# Side-chain replacements in a nanobody directed at a Pseudonocardia STAS domain

The target is a STAS domain-containing protein from Pseudonocardia.

Target sequence: MEEARPVHPPEPVTSSAREYSRDGLAEMLAVRPAPGLALLMLFGEIDLTGSADVGAWVEGQEADRVVLDLSDVGFVAARAARRLAEAQQTLRRRGSVVRVVVSGNPVLSRVLRLVGSFDLYDSVAAACR

Starting nanobody, numbered sequentially along the chain rather than by an antibody scheme: QVQLVESGGGSAQPGGSLRLSCAVSGSLSDILFMGWFRQAPGKQRELVARITSLIDGPNYADSVKGRFTISRDNGWNTVYLQSNSLKPEDSAVYYCNVEKINRARRRAEEYWGQGTQVTVSS

Backbone model:
Amino acid sequence: MEEARPVHPPEPVTSSAREYSRDGLAEMLAVRPAPGLALLMLFGEIDLTGSADVGAWVEGQEADRVVLDLSDVGFVAARAARRLAEAQQTLRRRGSVVRVVVSGNPVLSRVLRLVGSFDLYDSVAAACR
Amino acid sequence: QVQLVESGGGSAQPGGSLRLSCAVSGSLSDILFMGWFRQAPGKQRELVARITSLIDGPNYADSVKGRFTISRDNGWNTVYLQSNSLKPEDSAVYYCNVEKINRARRRAEEYWGQGTQVTVSS
């Protein structure tokens, strides 16, 4: 077997365990820190135009534990929050544990509590344990 | 930017031990993973061991469980791989790896060291 000698490590790359998407003003990143754990990170704003696609993306994730990280989300429209609640229920029906991170954003926390039964956490680390 | 420098590679006899170190410098916020991969000639790079602040306990490849131990210092400035009971099949170039979230750029970023050779005599 011929030896391959690396000249340098590969460039930064998204592994098969990472998924990057953009829909309207929202950006979405899935990473898999451990077997059975999906960390779904959302960025920006989740308005009416993006709510269906964000929800579909979330509910399409397969993992024993799904952590939805909203730490970098500035705004979530009420319809988008309802769509996330639907995605959560779909994941729960498939047997997933779903946890949601809202770091120091009382307005977002209030919207989520009004819309659904989200399991809210202050940090990603707490939600992943 | 994160910079990674491996050390501690070299030659060992079967059954011997080596301790690999990876010095990590630069922006260390939002670390997802630190770990070690290896690549033997003609093979794809494979995970050896990985730790994260997000879950309990390290994750190991089946081929090294019980023989290798990954650890880190409290500041995430150094990651270690204690490699015991070495076998000829452990011979490879070992790479340190860091994955982190760059929240400003809204991306996962992956950094690699230059690699350090481990050779176990047959």
């Amino acid at each position: 077997m011929e030896e391959a000698r690396p000249v340098h490590p590969p460039e930064p790359v998204t592994s098969s365990a990472r998924e990057y998407s953009r829909d309207g003003l929202a950006e979405m990143l899935a990473v898999r820190p451990a077997p059975g754990l999906a960390l779904l990170m959302l960025f920006g704003e989740i308005d009416l135009t993006g709510s269906a696609d964000v929800g579909a993306w979330v509910e399409g994730q397969e993992a024993d534990r799904v952590v939805l990280d909203l730490s970098d989300v500035g705004f979530v429209a009420a319809r988008a929050a309802r769509r996330l609640a639907e995605a959560q229920q779909t994941l729960r029906r498939r047997g997933s544990v779903v946890r949601v991170v809202v770091s120091g954003n009382p307005v977002l926390s209030r919207v989520l509590r009004l819309v659904g039964s989200f399991d809210l956490y202050d940090s990603v680390a707490a939600a992943c344990r | 930017q994160v910079q990674l420098v491996e050390s501690g590679g070299g030659s060992a006899q079967p059954g011997g031990s080596l301790r690999l170190s990876c010095a990590v410098s630069g922006s260390l916020s939002d670390i997802l993973f630190m770990g070690w991969f290896r690549q033997a000639p003609g093979k794809q790079r494979e995970l050896v061991a990985r730790i994260t602040s997000l879950i309990d306990g390290p994750n190991y490849a089946d081929s090294v469980k019980g023989r290798f131990t990954i650890s880190r210092d409290n500041g995430w400035n150094t990651v270690y791989l204690q490699s015991n009971s070495l076998k000829p099949e452990d011979s490879a170039v070992y790479y340190c790896n860091v994955e982190k979230i760059n929240r400003a750029r809204r991306r996962a970023e992956e950094y690699w060291g230059q690699g350090t050779q481990v050779t176990v005599s047959s």

All structures and effects on binding described here come from computation, not measurement.

## R103N

The first mutant exchanges the arginine at binder position 103, in CDR3, for a shorter, neutral asparagine. The starting design cannot be placed reliably on the target, so R103 has no assignable partners. Once R103N is in the sequence, predicted affinity is lower. The mutant's placement is also uncertain, leaving no contacts to explain the loss, and the starting design remains the current lead.

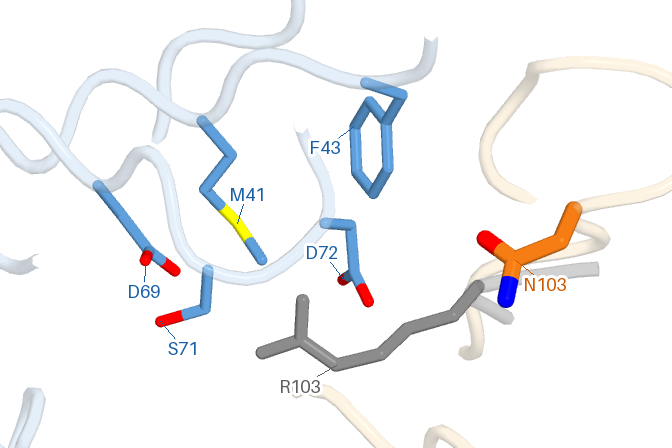
R103N beside target M41, F43, D69, S71 and D72, with the old side chain gray, the new one orange and target residues blue. In every panel, a dashed line is a polar contact in that particular model; the discussion ignores those that don't recur across predictions.

## R106V

Another CDR3 arginine without assignable partners, R106, becomes valine. Relative to the current lead, predicted affinity is raised. The binder now adopts a defined pose, with V106 resting against target Y20, E27 and F43. A compact hydrophobic group probably suits the two aromatic rings better than a long, charged one. R106V is carried forward.

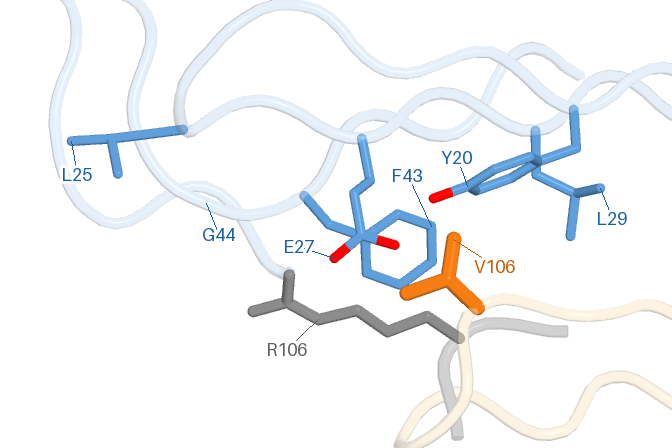
R106V with target Y20, L25, E27, L29, F43 and G44.

## R107I

The neighbouring binder residue, R107, lies against target Y20. Replacing it with isoleucine yields a binder predicted to be about equivalent to the current lead. I107 only grazes target L29, and binder R50 loses its contact with target S15. Neither lost contact appears to contribute much, and the current lead keeps R107.

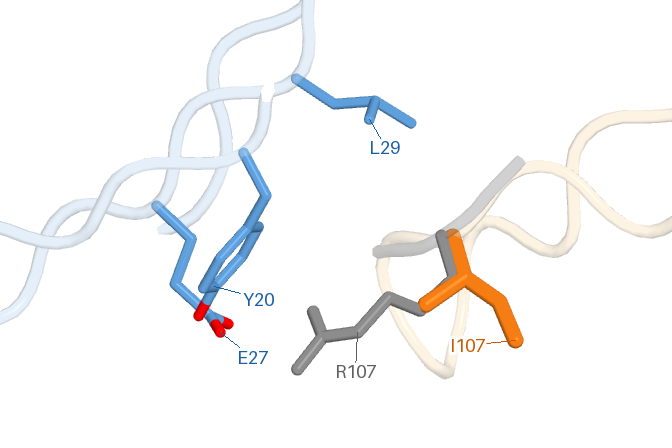
R107I with target Y20, E27 and L29.

## V106N

Binder V106, which contacts target Y20, E27 and F43, becomes asparagine, similar in size but polar. With this replacement, computed affinity is far lower, and the binder no longer has a dependable pose. Removing the arginine is thus not enough: the position seems to need a nonpolar surface, since an amide is costly to bury without hydrogen-bond partners. Valine stays.

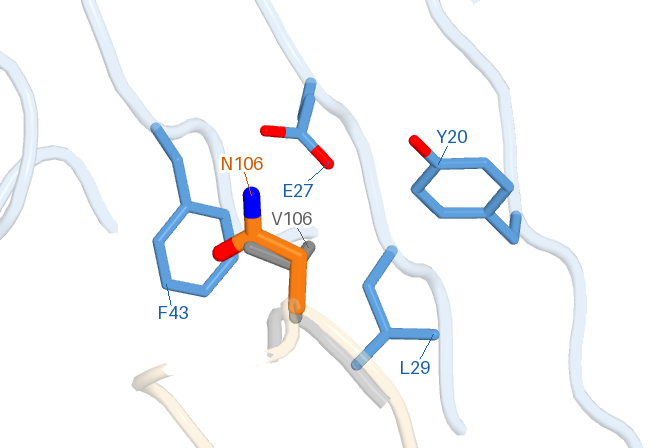
V106N laid onto the earlier design's pose, with target Y20, E27, L29 and F43.

## A108G

Consider A108G, which removes the methyl group from a CDR3 residue that touches target R18 and forms a backbone hydrogen bond with it. Predicted affinity is neither appreciably raised nor lowered. G108 merely brushes target R18 and L29, while binder I55 gains contact with target C128, which may offset the local loss. The replacement is not retained.

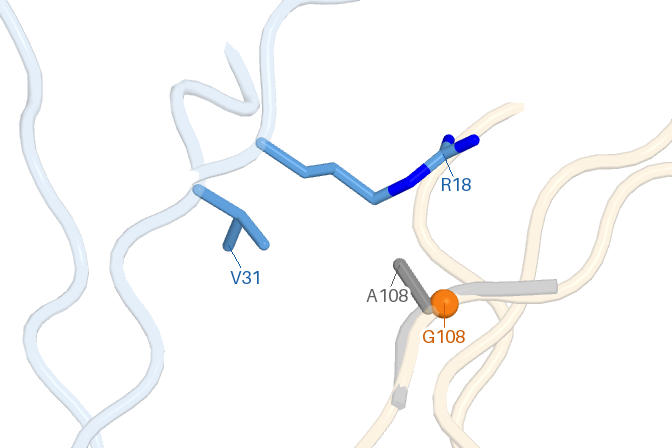
A108G with target R18 and V31.

## S53A

Binder S53, in CDR2, makes no persistent contact with the target. Removing its hydroxyl through S53A yields a tighter binder in the prediction. A53 has no stable partner either, but the pose shifts: binder T52 meets target P33, binder L54 meets target V124, and binder R50 leaves target S15. The benefit is presumably indirect, perhaps arising from the shape of CDR2. S53A joins R106V in the current lead.

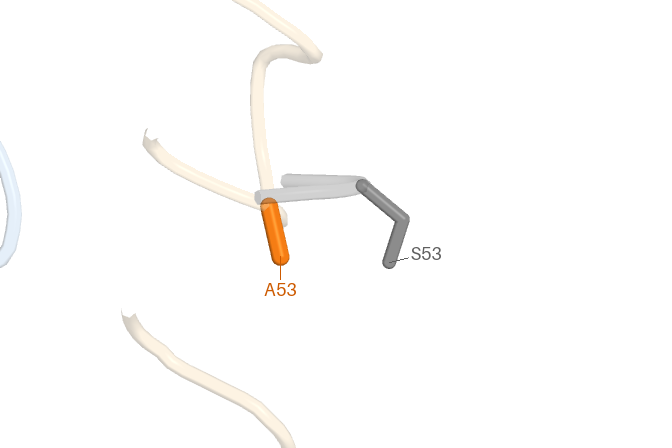
S53A, with no target residue near enough to be drawn.

## V106H

Binder V106, now in contact with target Y20, E27, L29 and F43, becomes histidine. Once V106H is present, expected affinity is lower. In a shifted pose, H106 hydrogen-bonds to target E27 and still touches F43, but no longer lies against Y20 or L29. The new polar bond apparently fails to repay the lost hydrophobic packing, and valine is kept.

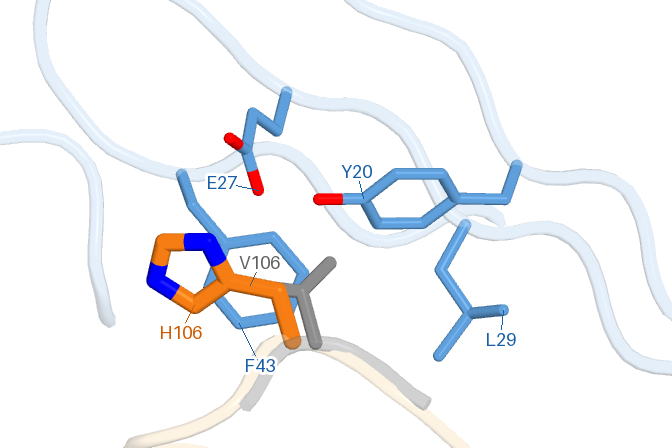
V106H with target Y20, E27, L29 and F43.

## I55L

In CDR2, I55 makes only glancing contact with target A34, R65 and C128. When it becomes its isomer leucine, modelled affinity stays close to that of the current lead. L55 settles more fully against target C128, but this apparently peripheral contact brings no clear benefit. I55 is retained.

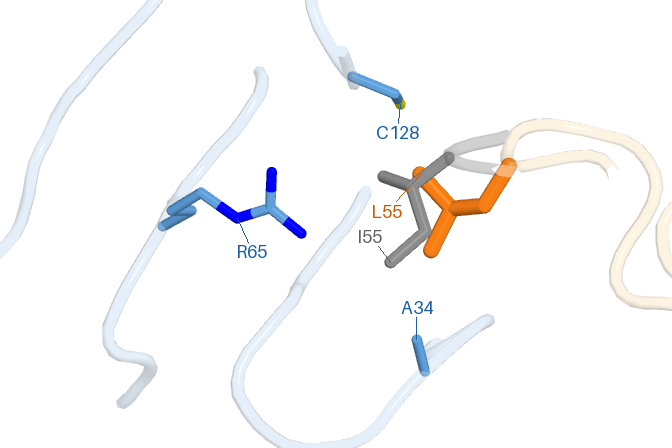
I55L with target A34, R65 and C128.

## A108V

Binder A108 rests against target R18. Enlarging it to valine yields a binder predicted to hold the target more tightly. V108 keeps the same partner, and binder E110 gains contact with target S15. Valine may cover more of the arginine's aliphatic stem, or its β-branching may steady this stretch of CDR3. The current lead becomes S53A+R106V+A108V.

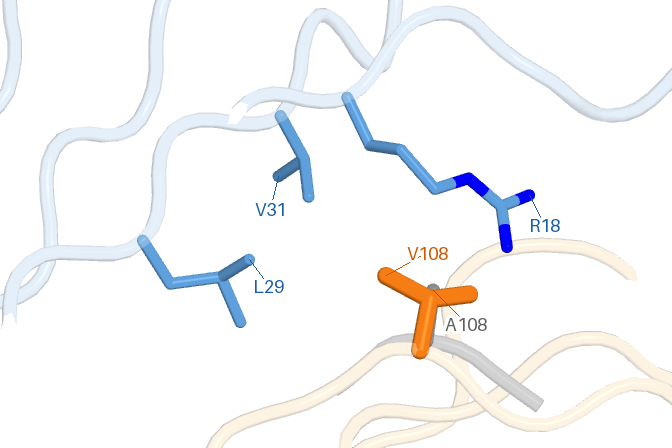
A108V with target R18, L29 and V31.

## R103Y

In the current lead, binder R103 lies against target F43 and D72 and forms salt bridges with D69 and D72. Once tyrosine takes its place, predicted affinity is far lower. Y103 retains only the contact with target F43. Elsewhere, the salt bridge from binder E99 to target R18 disappears, as does the packing of binder T52 and E110 against target P33 and S15, respectively. The two aspartates probably call for a long, positive side chain, which is consistent with the earlier result for asparagine. R103 stays.

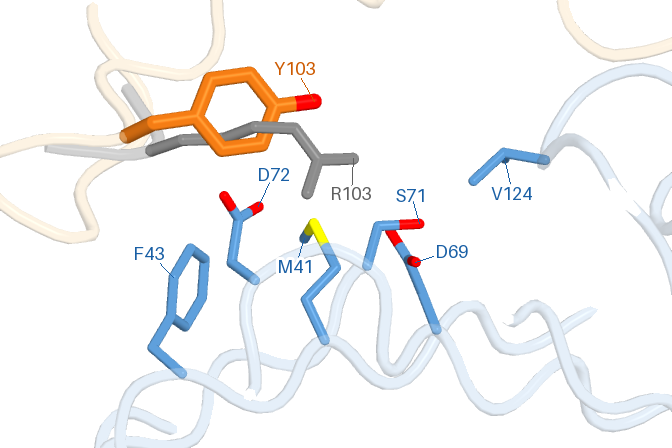
R103Y with target M41, F43, D69, S71, D72 and V124.

## I101L

Consider I101L, which moves a methyl branch in the CDR3 residue that abuts target M41. Computed affinity is sharply lowered. L101 still touches M41, and binder F37, R50 and E99 gain interactions with target S15, but binder L32 and T52 lose target V31 and P33, respectively. These exchanges do not readily explain so large a loss, although isoleucine's exact shape may help to seat the loop. I101 is kept.

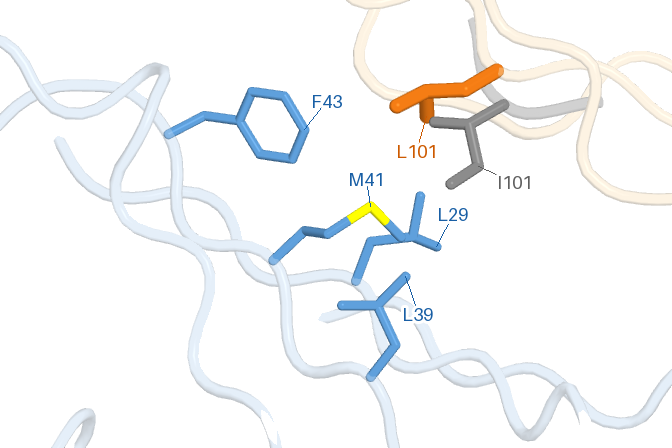
I101L with target L29, L39, M41 and F43.

## T52N

Binder T52, in CDR2, sits against target P33. T52N yields a binder of about the same predicted affinity as the current lead. N52 hydrogen-bonds to the backbone of target P33 and binder I55 reaches target A34, whereas binder F33 loses target S16 and binder E110 loses target S15. Gains and losses seem to cancel, and the replacement is not adopted.

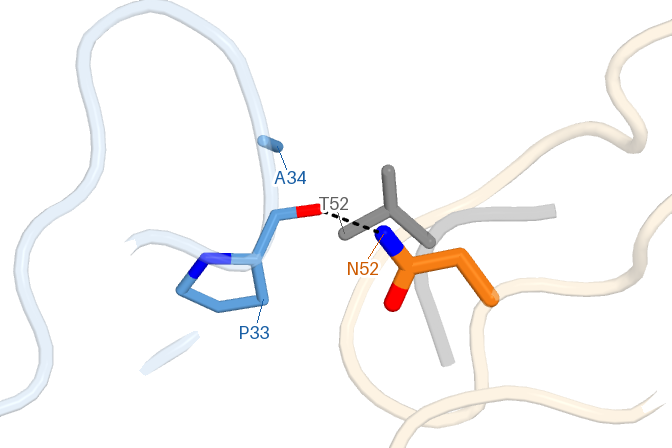
T52N with target P33 and A34.

## V106Y

Binder V106, set against target Y20, E27 and F43, is next exchanged for tyrosine. With V106Y in the sequence, expected affinity is much lower. Y106 touches the same three residues, but the pose shifts, breaking the salt bridge from binder E99 to target R18 and separating binder E110 from target S15. As with histidine, the ring is probably too bulky to fit without displacing the binder. Valine remains.

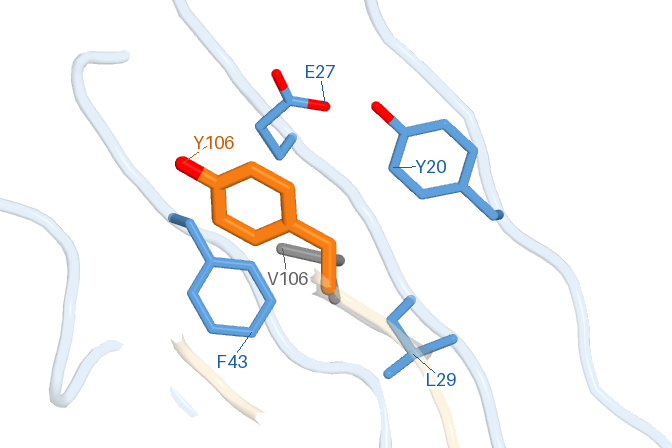
V106Y with target Y20, E27, L29 and F43.

## E99V

In CDR3, E99 forms a hydrogen bond with target S16 and a salt bridge with target R18. When valine replaces it, predicted affinity is lowered. In the altered pose, V99 touches target V13, binder F33 moves from target S16 to T14, and binder E110 loses target S15. A new hydrophobic contact seems a poor substitute for a carboxylate facing this polar, positive patch. E99 is retained.

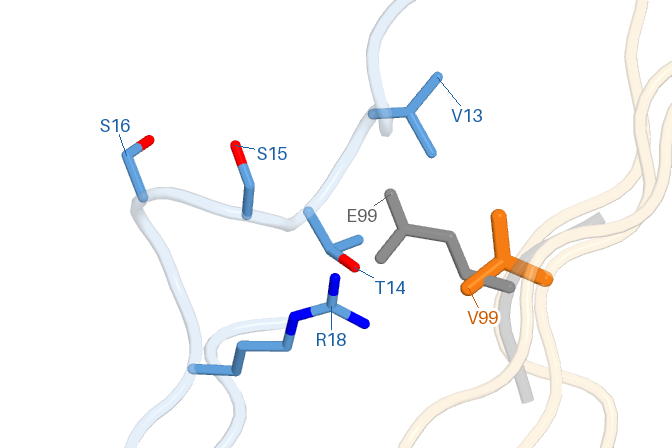
E99V with target V13, T14, S15, S16 and R18.

## L32S

Binder L32, in CDR1, contacts target V31. Substituting a small, polar serine yields a looser binder in the model. S32 finds no lasting partner and the pose shifts. Binder I31 gains target M41 and binder I55 gains target P33 and A34, but binder F33, T52 and L54 lose target S16, P33 and C128, respectively. Leucine probably provides a hydrophobic anchor that serine cannot, and it is kept.

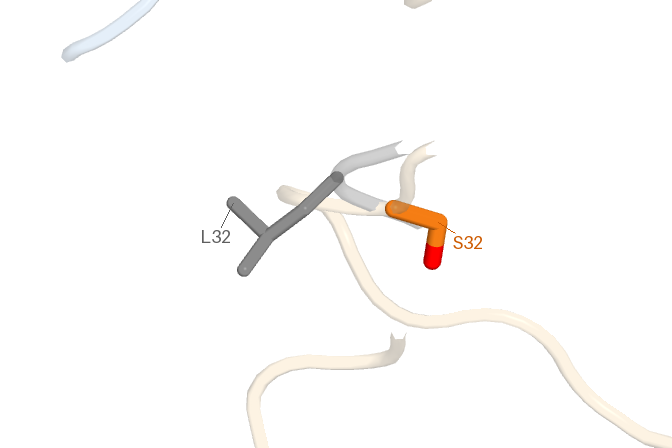
L32S with the old binder laid onto the new pose and no target residue near enough to be drawn.

## L32W

The same binder leucine, against target V31, now becomes the much larger tryptophan. Once L32W is introduced, predicted affinity is far lower. W32 lies on target L39 and M41 instead. Binder F33 and T52 lose target S16 and P33, respectively, and binder E110 loses its hydrogen bond to target S15. Together with the serine result, this suggests that size matters here as well as hydrophobicity. L32 stays.

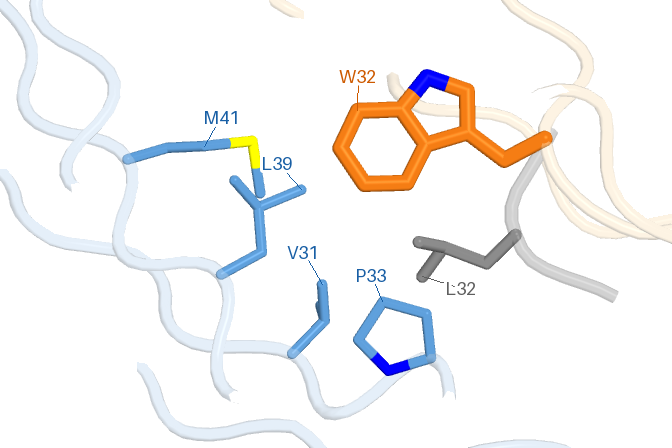
L32W with target V31, P33, L39 and M41.

## F33V

Consider F33V, which removes a CDR1 aromatic ring that spans target S16 and P33. Relative to the current lead, computed affinity is lowered. V33 reaches only target P33. Binder L32 also gains that proline, but binder T52 and L54 lose it, and binder E110 no longer packs against target S15. The broad ring may organize the neighbouring loops in a way that valine cannot. F33 is retained.

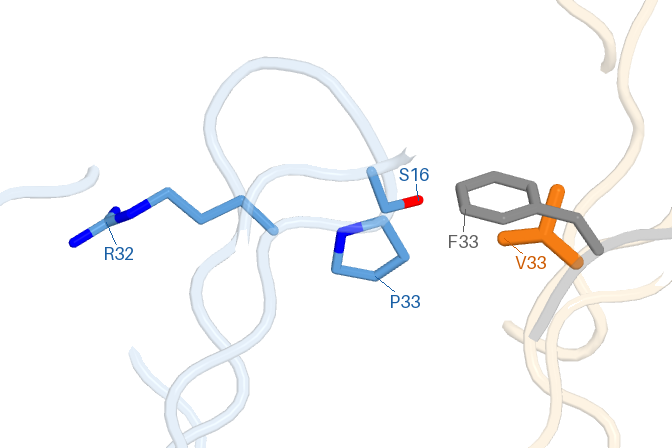
F33V with target S16, R32 and P33.

## S53A+R106V+A108V

The best design overall is S53A+R106V+A108V. It is predicted to bind far better than the starting nanobody, and its interface is modelled with confidence.

Final sequence: QVQLVESGGGSAQPGGSLRLSCAVSGSLSDILFMGWFRQAPGKQRELVARITALIDGPNYADSVKGRFTISRDNGWNTVYLQSNSLKPEDSAVYYCNVEKINRARVRVEEYWGQGTQVTVSS

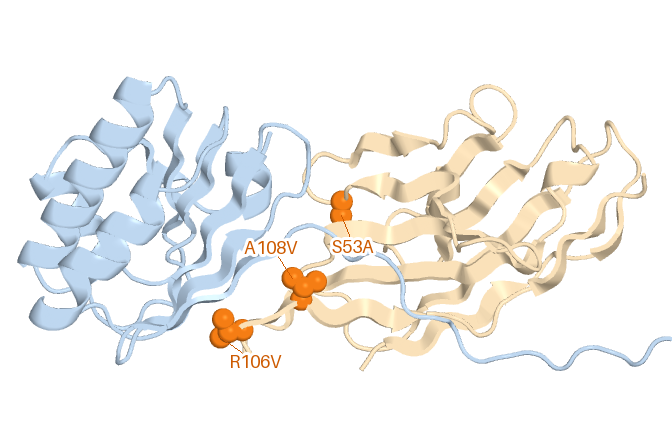
The whole final complex, with the target pale blue, the binder pale orange and the side chains that differ from the start as orange spheres.

The predictions favor an interface carried largely by CDR3. They call for a compact hydrophobic valine at binder position 106, against target Y20, E27 and F43, and for isoleucine at 101, against target M41. Complementary charges accompany this packing: binder R103 pairs with target D69 and D72, while binder E99 and E110 pair with target R18 and hydrogen-bond to target S16 and S15, respectively. At binder position 108, also beside target R18, valine is preferred to alanine.

In the other loops, the predictions favor a medium-sized hydrophobic leucine at binder position 32, against target V31, and an aromatic ring at 33, across target S16 and P33. Alanine at binder position 53 appears to help indirectly, with binder T52 and L54 lying against target P33 and L54 also reaching target V124 and C128. The roles of binder L54 and E110 rest on contacts alone, as neither is varied.

Binder positions 52, 55 and 107 tolerate the replacements tried, without predicted gain. The changes to avoid are neutral residues at 99 or 103, polar or bulky ones at 32 or 106, and loss of the ring at 33. At 101, even the conservative exchange to leucine carries a large predicted cost.